A helical surface that mixes leucine, isoleucine and aromatic side chains with polar and charged ones poses a problem of balance: a binder has to cover the greasy parts without leaving a charge or a hydrogen-bonding group stranded. Here that surface belongs to the flagellar protein FlgN from Enterococcus, and the binder is a helical miniprotein of 78 residues. None of these binders has been made or assayed, and all structures and binding effects are computed.

The target sequence is: MDDKLQAKKTYYQKFLGYTEQQILELSTSIADQQKLLVKPENNEFEQKILVKKLASDKRKMQSFLNGEGLLRSILQQLDNIHTTIANQDQNNSLWNRFFRSSSNELANHQKLLHTYELLFEEIMKGLYSDTQKASPYKKLVPKERYR

The starting binder is: SKLEEFKEKAPEVAEEVRAVAPEAAEQLIALLNFGESGVDLIEESGASPERIRKTEEVLEQVLELVEEQIEQGKEARQ

Each round makes substitutions in the template, the best design so far, and is judged against it. The starting binder meets the target through its helices 2 and 3.

Round 1 tries F34R+K54M. Binder F34, on helix 2, rests against target G69, L70 and Y116, while K54, on helix 3, lies against target E122. Predicted affinity decreases sharply, and no reliable bound arrangement emerges. Putting a charge in place of an aromatic ring is a plausible cause, though the lost lysine may also matter.

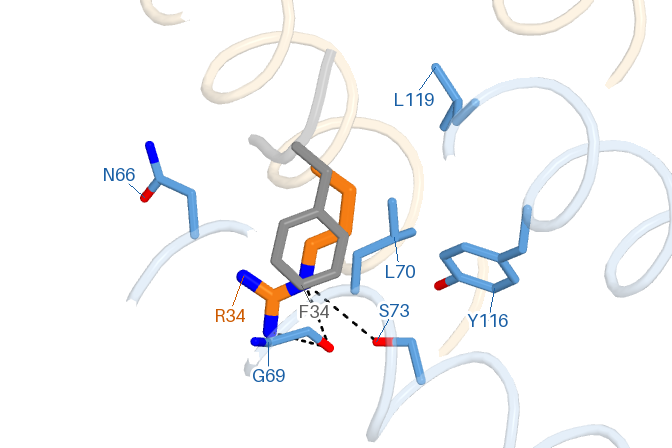
F34R is shown with the old side chain in gray, the new one in orange, and target residues including G69, L70 and Y116 in blue. Only one of the repeated predictions is pictured each time, with dashes for its possible hydrogen bonds; the text follows the consensus of the predictions, so the two can differ.

Round 2 makes L41E+R51Y+Q61K. Binder L41 touches target I123 and M124, R51 hydrogen-bonds to the target backbone at E122 and I123, and Q61 grazes target L118. Predicted affinity is much lower. The binder cannot be placed with confidence, so no contacts reveal which substitution is responsible.

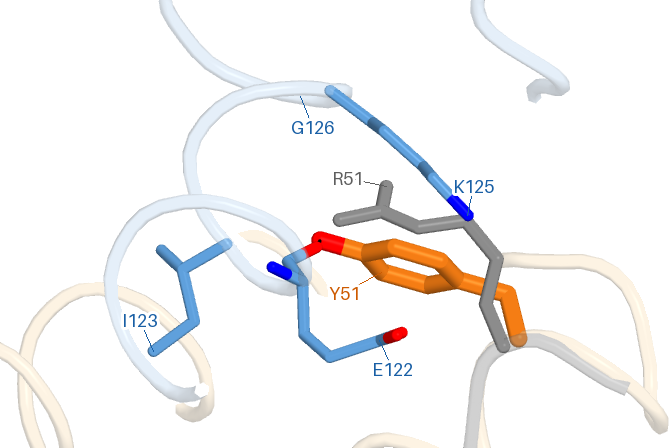
R51Y is shown beside target E122, I123, K125 and G126.

Round 3 introduces L31I+L41R. On helix 2, binder L31 sits against target T115, Y116 and L119, and L41 against target I123 and M124. Predicted affinity decreases. I31 keeps the same partners, whereas R41 moves to target G126 and L127 and forms a salt bridge with target D130. Binder Q27 also loses contact with target L112. The new ion pair may not repay the disturbed packing.

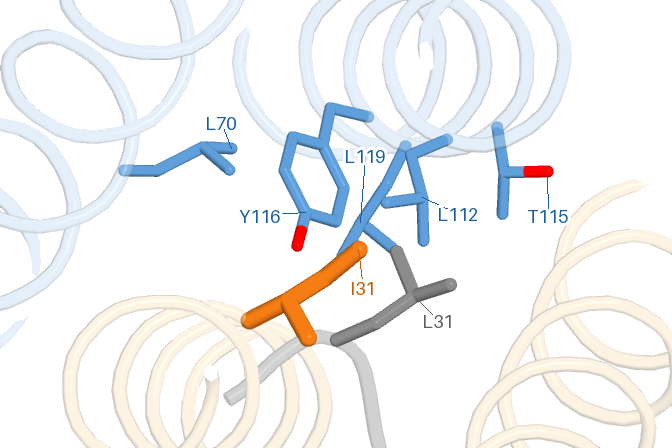
L31I is shown among target T115, Y116 and L119.

In round 4, F34N+E68W replaces the binder ring that contacts target G69, L70 and Y116, along with the glutamate that pairs with target K111. The result is lower predicted affinity. N34 retains only target L70, and W68 leans on target N108. Reduced nonpolar coverage and the missing salt bridge could each contribute.

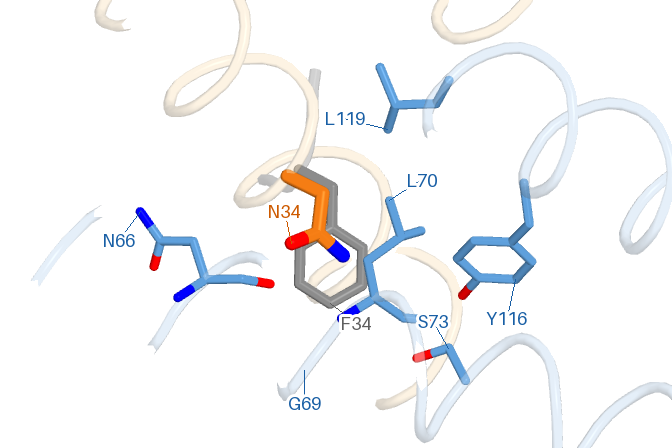
F34N is shown near target G69, L70 and Y116.

Round 5 tests F34W+G35E, changing the same ring and the adjacent binder glycine, which only brushes target L119. Predicted affinity decreases greatly, with no dependable model of the complex. Both substitutions add bulk, so crowding is possible, as is a penalty for placing a carboxylate beside a leucine.

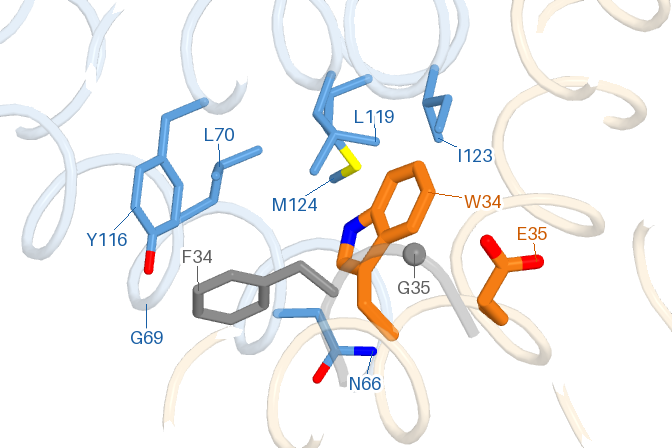
F34W+G35E is overlaid on the template's pose, near target L70, Y116, L119 and I123.

Round 6 applies Q61I+L65W to helix 3. Binder Q61 skims target L118, and L65 nestles against target K111, L112 and T115. Predicted affinity is lower. I61 remains marginal, and W65 no longer contacts target T115. Farther away, binder F34 trades target G69 and Y116 for L119 and M124, and binder R51 loses its bond to target I123. The large indole may be nudging the whole interface.

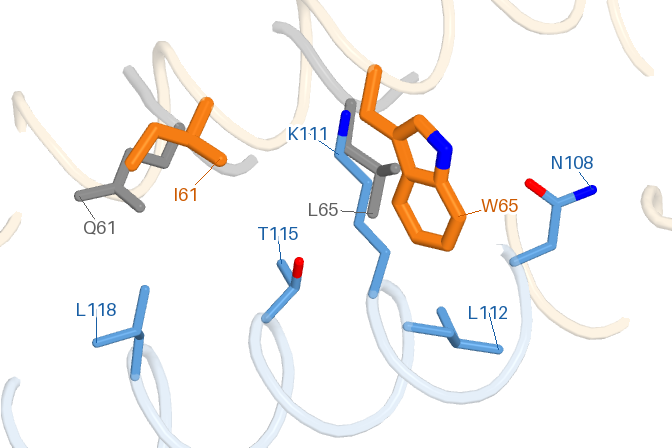
Q61I+L65W is shown with target K111, L112, T115 and L118.

Round 7 combines A30I+V62E. Binder A30 has a glancing contact with target Y116, and V62 presses against target T115 and L119. A large decrease in predicted affinity follows, and the binding geometry is unresolved. Burying glutamate where valine sat would mean stripping water from a charge, a likely cost, although the larger residue at position 30 may share the blame.

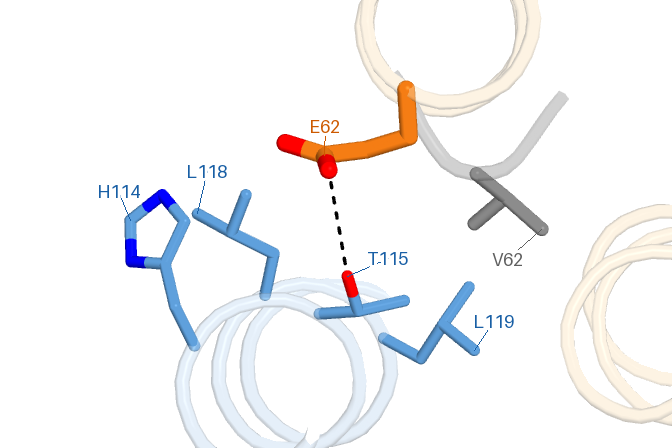
V62E is shown beside target H114, T115, L118 and L119.

Round 8 makes T55Y+V58W. Binder T55 meets target I123, and V58 meets target L118, L119 and E122. Predicted affinity is far lower. Y55 adds target L119, while W58 hydrogen-bonds to the backbone of target T115 but gives up L118 and E122. Binder S37 loses its packing against target N66, and binder R51 its bond to target I123. The rings may disrupt a close fit even as they make contacts of their own.

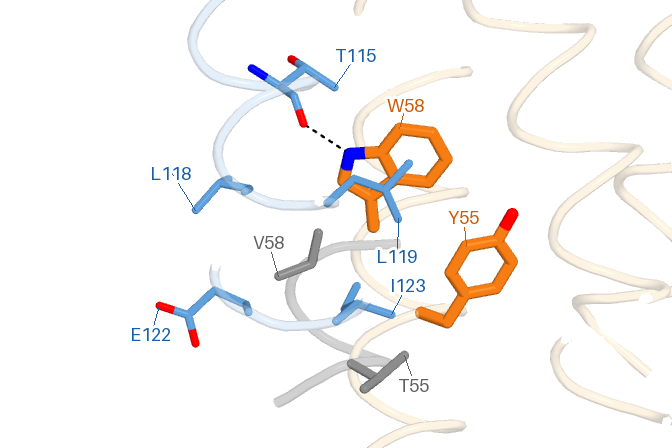
T55Y+V58W is shown with target T115, L118, L119, E122 and I123.

Round 9 tries Q27M+L31R. Binder Q27 hydrogen-bonds to target Q77, touches target L112 and bonds through its backbone to target Y116. Binder L31 covers target T115, Y116 and L119. Predicted affinity decreases steeply, leaving no trustworthy pose. Arginine probably suits this largely nonpolar patch poorly, and methionine cannot reproduce the glutamine's side-chain hydrogen bond.

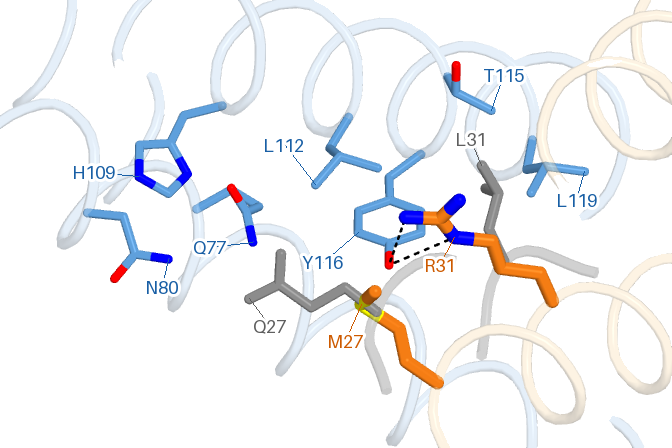
Q27M+L31R is shown near target Q77, L112, Y116 and L119.

Round 10 introduces L31Q+F34W+L65D. Binder L31 and F34 both contact target Y116, while L65 lies against target K111, L112 and T115. Predicted affinity is much lower, and the binder's placement is uncertain. Making both leucines polar while enlarging the ring likely spoils the hydrophobic face, but the effects cannot be separated.

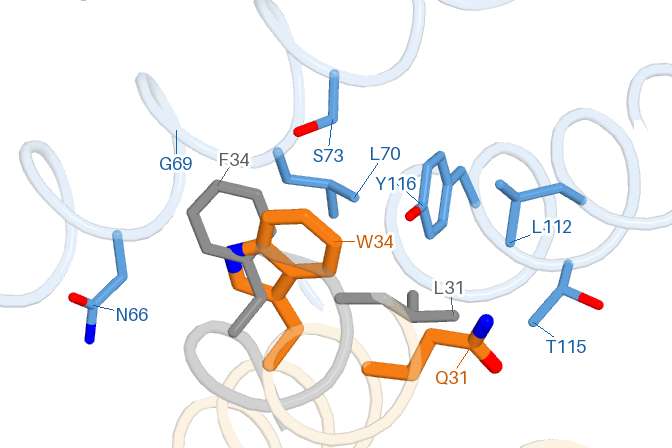
L31Q and F34W are shown among target L70, L112, T115 and Y116.

In round 11, G35L+K54H alters the binder glycine at the edge of target L119 and the lysine lying along target E122. Predicted affinity decreases markedly, and no convincing complex forms. As in round 5, there may be little room for a bulky side chain at position 35. However, both rounds that replace K54 also fare badly.

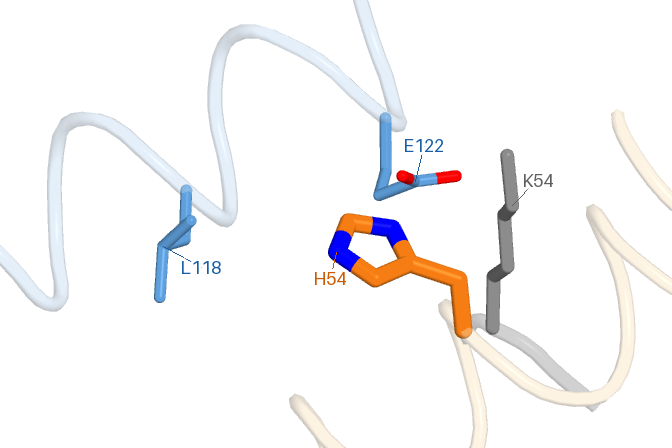
K54H is shown beside target L118 and E122.

Round 12 tests L28S+R51N. Binder L28 lightly contacts target L112, and R51 bonds to the target backbone at E122 and I123. Predicted affinity is lower. S28 has no stable partner, and N51 scarcely reaches target E122, suggesting that asparagine is too short to keep those bonds. The starting design is still the template.

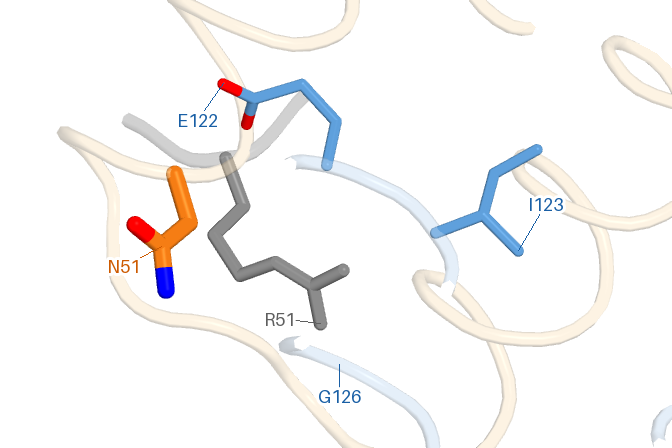
R51N is shown with target E122, I123 and G126.

Round 13 makes L41E+E67K+E75A. Binder L41 rests on target I123 and M124, while neither E67 nor E75 contacts the target consistently. Predicted affinity increases, and this variant becomes the template. E41 forms a salt bridge with target R59 and a hydrogen bond with target S63, so this position can apparently use polar partners beside the hydrophobic patch. K67 and A75 still lack steady contacts, but they could contribute through overall charge or helix stability.

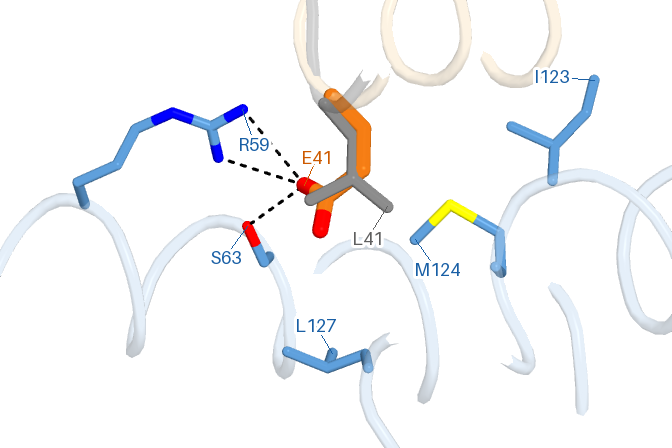
L41E is shown near target R59, S63, I123 and M124.

Round 14 applies Q27E+Q72M. In the current template, binder Q27 touches target L112 and bonds through its backbone to target Y116, while Q72 grazes target N108. Predicted affinity is higher, and both substitutions are kept. E27 lies against target S73, Q76, Q77 and Y116 and hydrogen-bonds to Q77 and Y116, whereas M72 stays peripheral. The binder also shifts. Its A30 meets target G69, its N33 and F34 engage target N66, and F34 leaves target G69 and Y116. A carboxylate accepting bonds from amide and hydroxyl groups is a reasonable explanation, though its effect is not isolated.

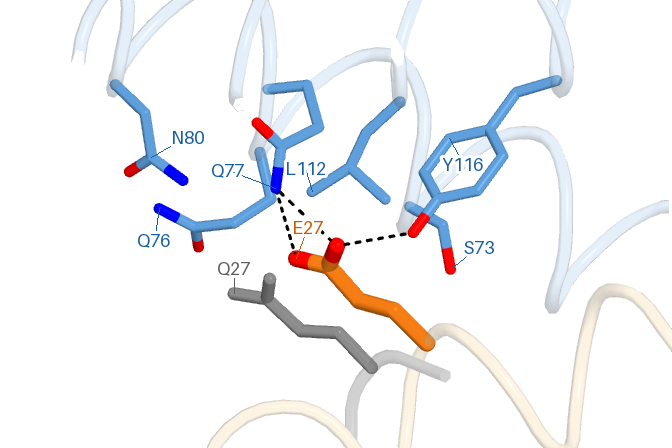
Q27E is shown among target S73, Q76, Q77 and Y116.

Round 15 tries E27Q+L31F. Binder E27 holds the polar contacts just described, and L31 now sits against target L70, Y116 and L119. Predicted affinity decreases sharply, so the template stands. Q27 keeps only the bond to target Q77, and F31 contacts target L112, T115 and Y116. The contacts that binder A30, N33 and F34 gained in round 14 disappear. The lost carboxylate, the bulkier ring, or both may push the binder back toward its earlier seating.

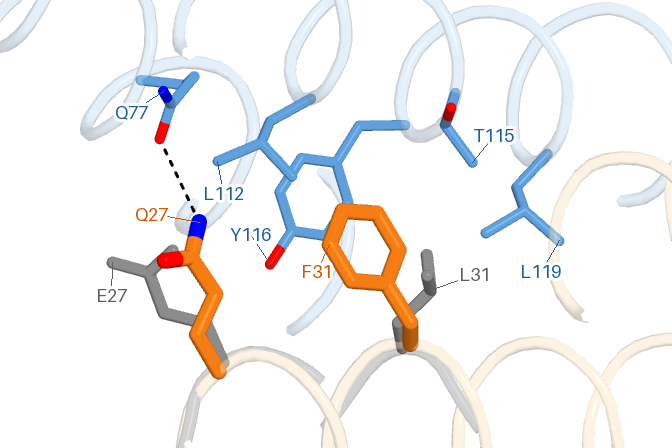
E27Q+L31F is shown with the template overlaid on the new pose, near target Q77, L112, T115 and Y116.

Round 16 introduces S45E+R51Y. Binder S45 has no regular partner, and R51 by now only skims target E122, I123 and G126. Predicted affinity increases, and the variant becomes the template. Y51 lies against target E122 and R145, hydrogen-bonding to the backbone of the former and also to the latter, while E45 just reaches target R147. Tyrosine probably helps by offering both a packing surface and a polar tip. L41E and R51Y were also part of the unfavorable round 2, so either Q61K or the different sequence context may explain that result.

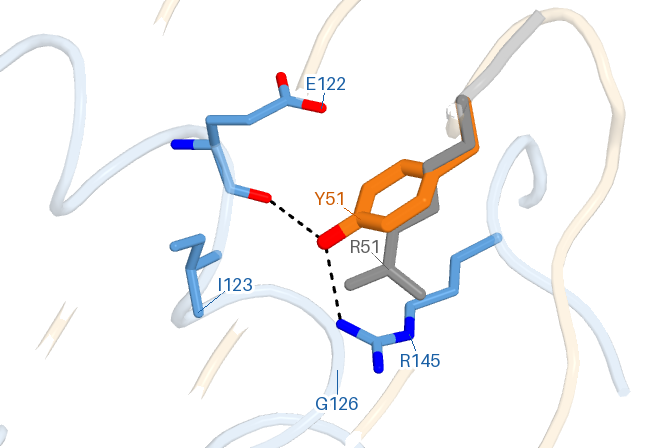
R51Y is shown beside target E122, I123, G126 and R145.

The best design overall is that of round 16, which carries Q27E+L41E+S45E+R51Y+E67K+Q72M+E75A. Its predicted affinity is far higher than that of the starting binder, and its interface is modelled with confidence.

Its sequence is: SKLEEFKEKAPEVAEEVRAVAPEAAEELIALLNFGESGVDEIEEEGASPEYIRKTEEVLEQVLELVKEQIEMGKAARQ

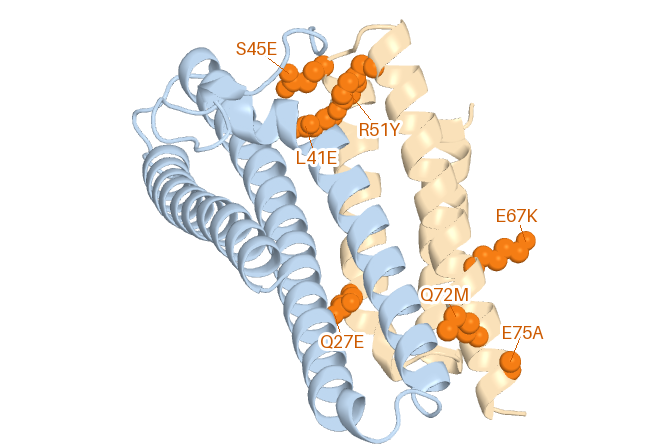
The final complex is shown with the target in pale blue, the binder in pale orange, and side chains that differ from the start as orange spheres.

Against FlgN, the predictions favor a nonpolar center with closely matched side chains. Binder L31 covers target L70, Y116 and L119, and binder F34 fits among target residues including L70, F120, I123 and M124. On helix 3, binder V58, V62 and L65 follow target L112, T115, L118 and L119.

Around that center, the predictions favor polar groups with partners in reach. Binder E27 bonds to target Q77 and Y116, and binder Y51 to target E122 and R145. In the final model, binder E41 pairs with target R145, binder E44 with target R59, binder K54 with target E144, and binder E68 with target K111.

Because every round combines substitutions, the cautions are patterns rather than single-residue rules. The predictions disfavor charged or polar residues at binder positions 31, 34, 62 and 65, larger rings at 31, 34, 55, 58 and 65, and bulky replacements for G35. They favor leaving the hydrophobic center intact and adding complementary charges and hydrogen bonds at its edges.